# Mutating a minibinder against casein kinase II subunit beta

The target is casein kinase II subunit beta from Saccharomycetales.

Target sequence: MSQEFVEDYSRTGSSDDEDSGAYDEWIPSFCSRFGHEYFCQVPTEFIEDDFNMTSLSQEVPHYRKALDLILDLEAMSDEEEDEDDVVEEDEVDQEMQSNDGHDEGKRRNKSPVVNKSIIEHAAEQLYGLIHARFILTKPGLQAMAEKFDHKEFGTCPRYYCNGMQLLPCGLSDTVGKHTVRLYCPSCQDLYLPQSSRFLCLEGAFWGTSFPGVFLKHFKELEEYVERKSKESYELKVFGFRINDEAVSGPRMKWLRQYPSTEEDWEEFAKCEFETPAV

Starting binder: GDPEAEKLYEEFRKMAESPSDIFIVELEGKRYLVSKTFVQAFIDYAKQKGINSIEELKKILKKRLENIVDPN

All structures and binding effects here are predicted rather than measured, and they may be mistaken.

## 1. S35→A

Problem: Quick sanity check on S35→A in the starting binder: gain, loss, or wash?

Solution: A predicted gain. Either side chain on strand 2 only grazes target L136 and S209. The binder shifts and its T37 leaves target R133, so the contacts offer no clear explanation. This mutant becomes the template, the best design so far and the base for further mutation.

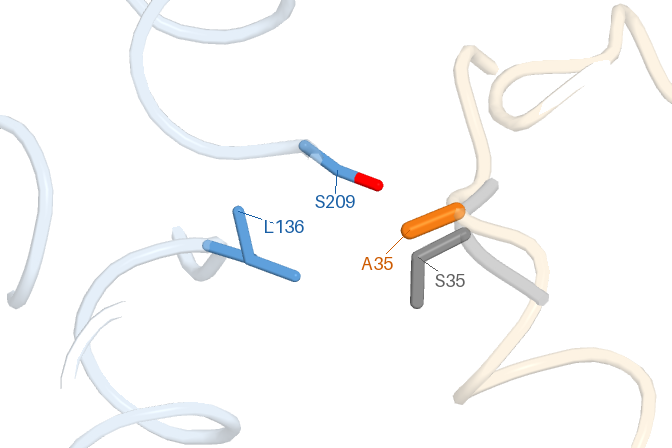
S35→A near target L136 and S209, with the old side chain gray, the new one orange and target residues blue. Dashes in these pictures mark polar contacts in a single prediction; the text goes by what most predictions agree on, which may be fewer bonds.

## 2. L33→K

Problem: If the L33→K mutant were made, would it lose grip on the target?

Solution: Yes, its predicted grip loosens sharply. Leucine on strand 2 rests against target V213 and K216, whereas the mutant cannot be placed reliably. A positive charge probably suits neither the nonpolar valine nor another lysine. The template keeps L33.

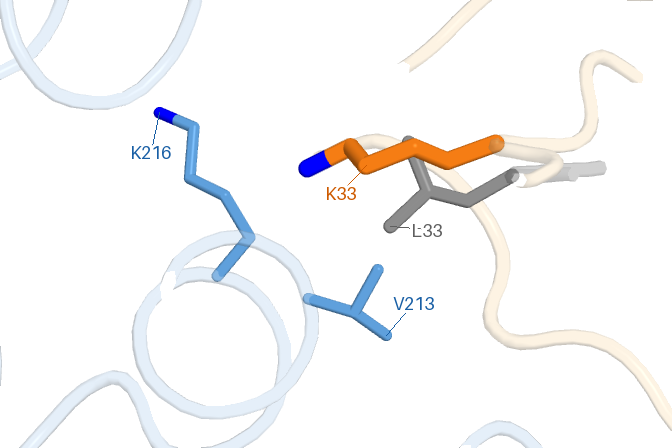
L33→K beside target V213 and K216.

## 3. R64→W

Problem: How's binding affected by R64→W?

Solution: Very negatively, the prediction says. Arginine on helix 3 forms a salt bridge with target D49 and lies against target F51. With tryptophan, no dependable binding arrangement emerges, perhaps because the bulky ring fits poorly and cannot replace the polar link. R64 stays.

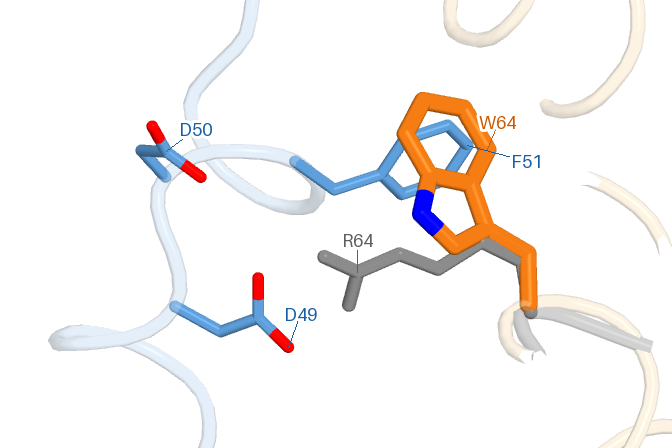
R64→W overlaid on the template's pose, with target D49, D50 and F51.

## 4. D21→I

Problem: Would D21→I help or hurt the interaction with the target?

Solution: It is predicted to help greatly. The loop aspartate only brushes target T208 and S209, while isoleucine packs against T208 and makes a backbone hydrogen bond to S209. Binder T37 also gains contact with target D173. Trading a charge for nonpolar surface plausibly lets the loop settle closer. The template takes I21.

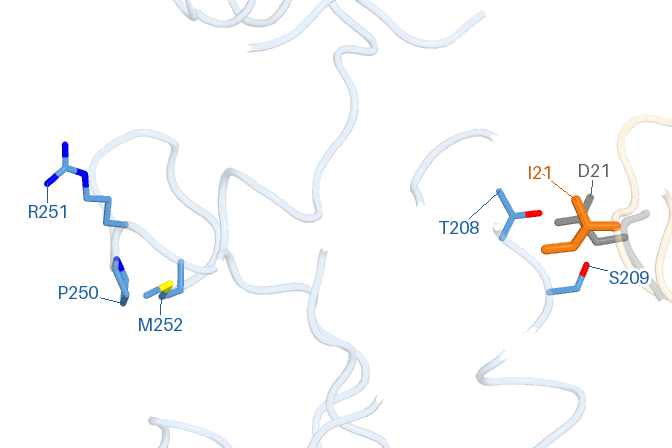
D21→I with target T208, S209 and nearby residues.

## 5. I22→V + Y45→W

Problem: Is I22→V + Y45→W a gain, a loss, or a wash?

Solution: A computed loss. On strand 1, valine keeps isoleucine's contact with target S209 but loses G212 and V213. On helix 2, tryptophan preserves tyrosine's hydrogen bond to target D50 and its packing with D50, F51 and T54. Binder E66 adds a backbone hydrogen bond to target K138. Neither mutation can be blamed alone, and neither is kept.

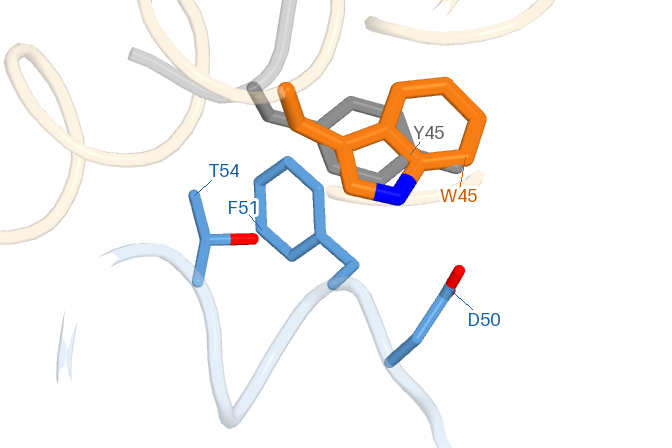
Y45→W beside target D50, F51 and T54.

## 6. R64→M

Problem: Would an R64→M mutant lose its hold on the target?

Solution: Its hold is expected to loosen. Methionine still meets target F51 but cannot form the salt bridge to D49. The binder moves: its K63 and N67 reach target F51 and T137 respectively, while its F38 and F42 leave F51 and its Y45 stops packing against target D50. Nonpolar contact alone seems insufficient here, and R64 remains.

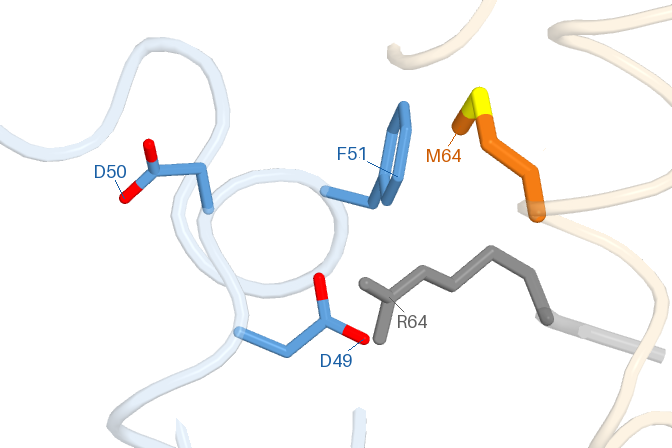
R64→M near target D49, D50 and F51.

## 7. I22→L

Problem: How does I22→L affect binding?

Solution: Positively, as modelled. Leucine retains target S209 and gives up G212 and V213, while binder V69 picks up V213. Valine loses the same contacts in mutant 5, so losing them does not by itself decide the outcome. The new V69 contact may compensate. L22 joins the template.

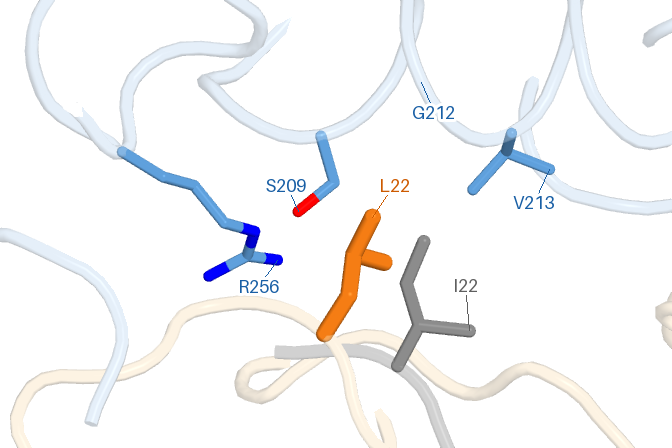
I22→L with target S209, G212, V213 and R256.

## 8. Y45→L

Problem: Does Y45→L help or hurt the interaction?

Solution: It hurts badly in the prediction. Leucine keeps target F51 but loses T54 and both the packing and hydrogen bond with D50. The binder repositions, bringing its A41 against F51 and T54, but parting its T37 from target D173 and breaking its K49 salt bridge to D50. Tyrosine's reach and hydroxyl probably both matter, and the template retains it.

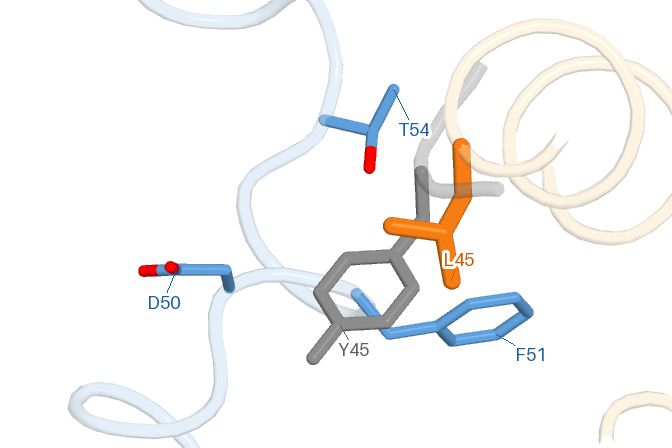
Y45→L beside target D50, F51 and T54.

## 9. R64→H

Problem: A quick check on R64→H: gain, loss, or wash?

Solution: A predicted wash. Histidine replaces the salt bridge to target D49 with a hydrogen bond and still touches F51. Alongside methionine and tryptophan, this suggests that a well-fitting polar link matters more than a full charge. The template is unchanged.

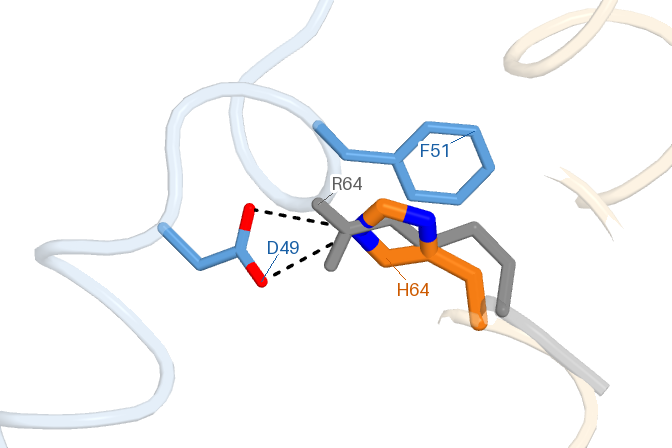
R64→H with target D49 and F51.

## 10. T37→A

Problem: If T37→A were made, would the binder's grip slacken?

Solution: Yes, its computed grip weakens. Threonine on helix 2 sits against target D173, while alanine makes no lasting contact and the binder shifts. The smaller side chain likely falls short of the target. T37 is retained.

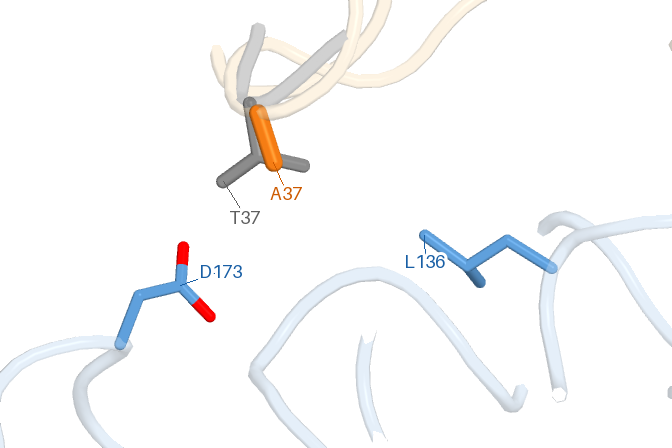
T37→A near target L136 and D173.

## 11. F23→H + A41→T

Problem: How's binding affected by F23→H + A41→T?

Solution: Favorably, by prediction. Position 23 on strand 1 has no consistent target contact either way. On helix 2, alanine merely skims target F51, T54 and R133, whereas threonine packs against F51 and T54. That fuller fit may contribute, but the two effects cannot be separated. Both mutations enter the template.

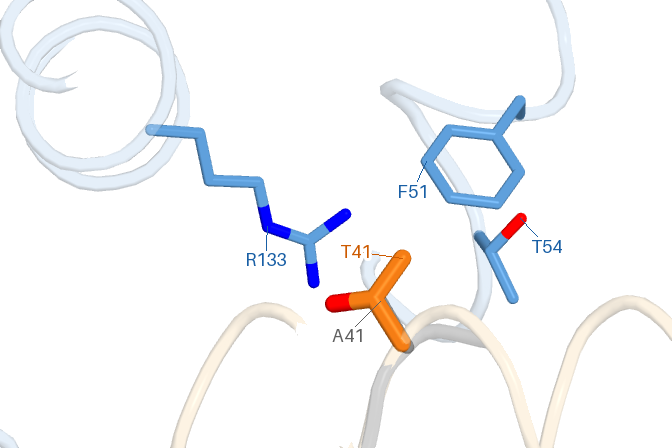
A41→T with target F51, T54 and R133.

## 12. L33→D + N67→W

Problem: Would L33→D + N67→W help or hurt?

Solution: The pair is expected to hurt. Aspartate keeps target K216 but loses V213, as does binder V69 in the shifted complex. On helix 3, tryptophan retains target P139 and adds F46 and T137, but the backbone hydrogen bond with K138 disappears. Either mutation could be responsible, and both are dropped.

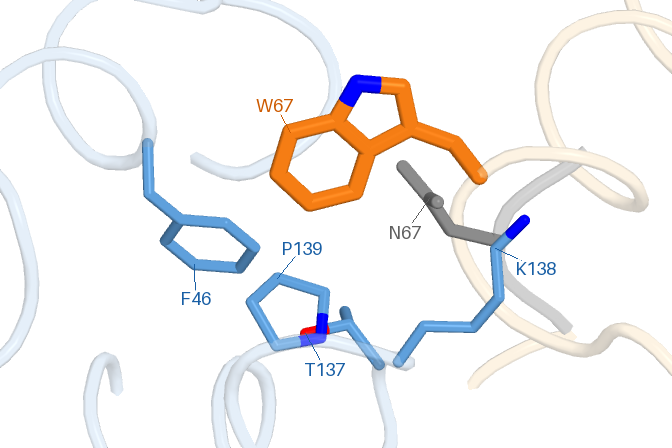
N67→W among target F46, T137, K138 and P139.

## 13. P71→L

Problem: Gain, loss, or wash for P71→L?

Solution: A modelled gain. The loop proline's backbone hydrogen bond to target K219 is lost and leucine finds no stable partner, but binder D70 gains a salt bridge with target K138. Removing the rigid proline may free the loop to make that pairing. The template adopts L71.

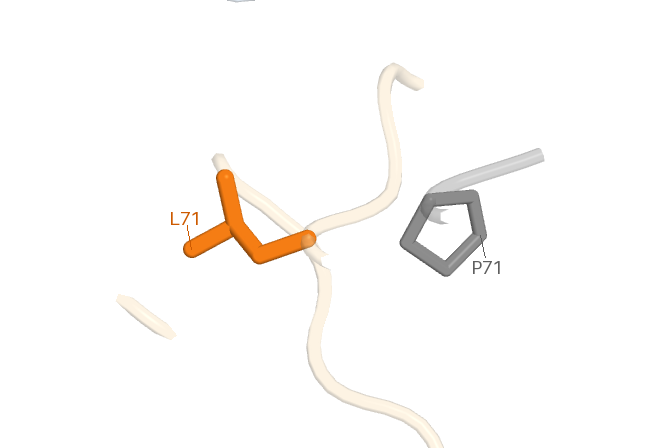
P71→L, with no target residue near enough to draw.

## 14. N67→H

Problem: Would the N67→H mutant lose grip on the target?

Solution: No, its predicted grip stays about the same. Histidine loses contact with target P139 but preserves the hydrogen bond with K138, which joins two backbones and so presumably tolerates this swap. The template keeps N67.

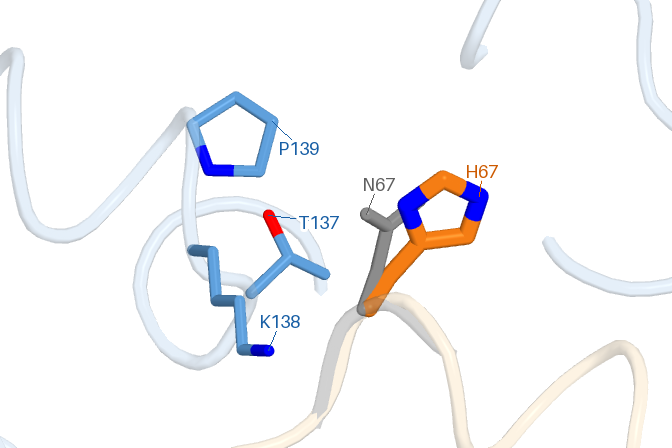
N67→H near target T137, K138 and P139.

## What does this target want from a binder?

The best design overall carries D21→I + I22→L + F23→H + S35→A + A41→T + P71→L. It is predicted to bind far better than the start, with a confidently modelled interface.

Final binder: GDPEAEKLYEEFRKMAESPSILHIVELEGKRYLVAKTFVQTFIDYAKQKGINSIEELKKILKKRLENIVDLN

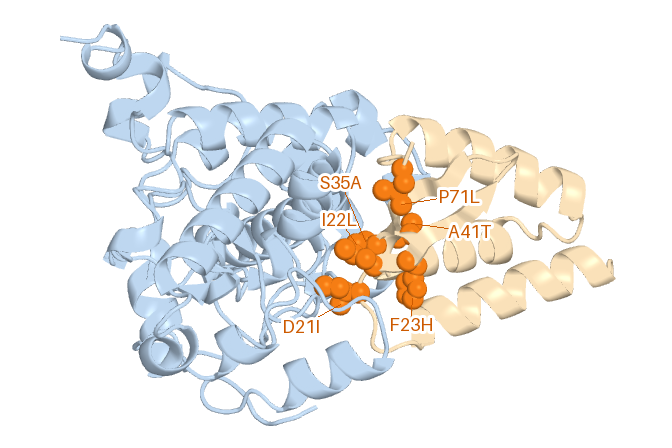
The final complex, with the target pale blue, the binder pale orange and side chains that differ from the start as orange spheres.

The predictions favor surrounding target F51 with binder F38, T41, F42, Y45 and R64, while binder K49 and R64 pair with the neighboring target acids D50 and D49. Binder position 45 appears to want a long, hydrogen-bonding aromatic such as tyrosine, and position 64 a polar partner for D49, either arginine or histidine.

Along target T208 to H217, they favor nonpolar binder residues: I21, L22, L33 and V69. Around these patches, binder T37 reaches target D173, binder D44 and Q48 hydrogen-bond to target S55, and the binder's N67 backbone and D70 side chain hold target K138.

On the binder, the predictions argue against aspartate at 21, lysine and possibly any charge at 33, shortening the side chain at 37 or 45, and methionine or tryptophan at 64.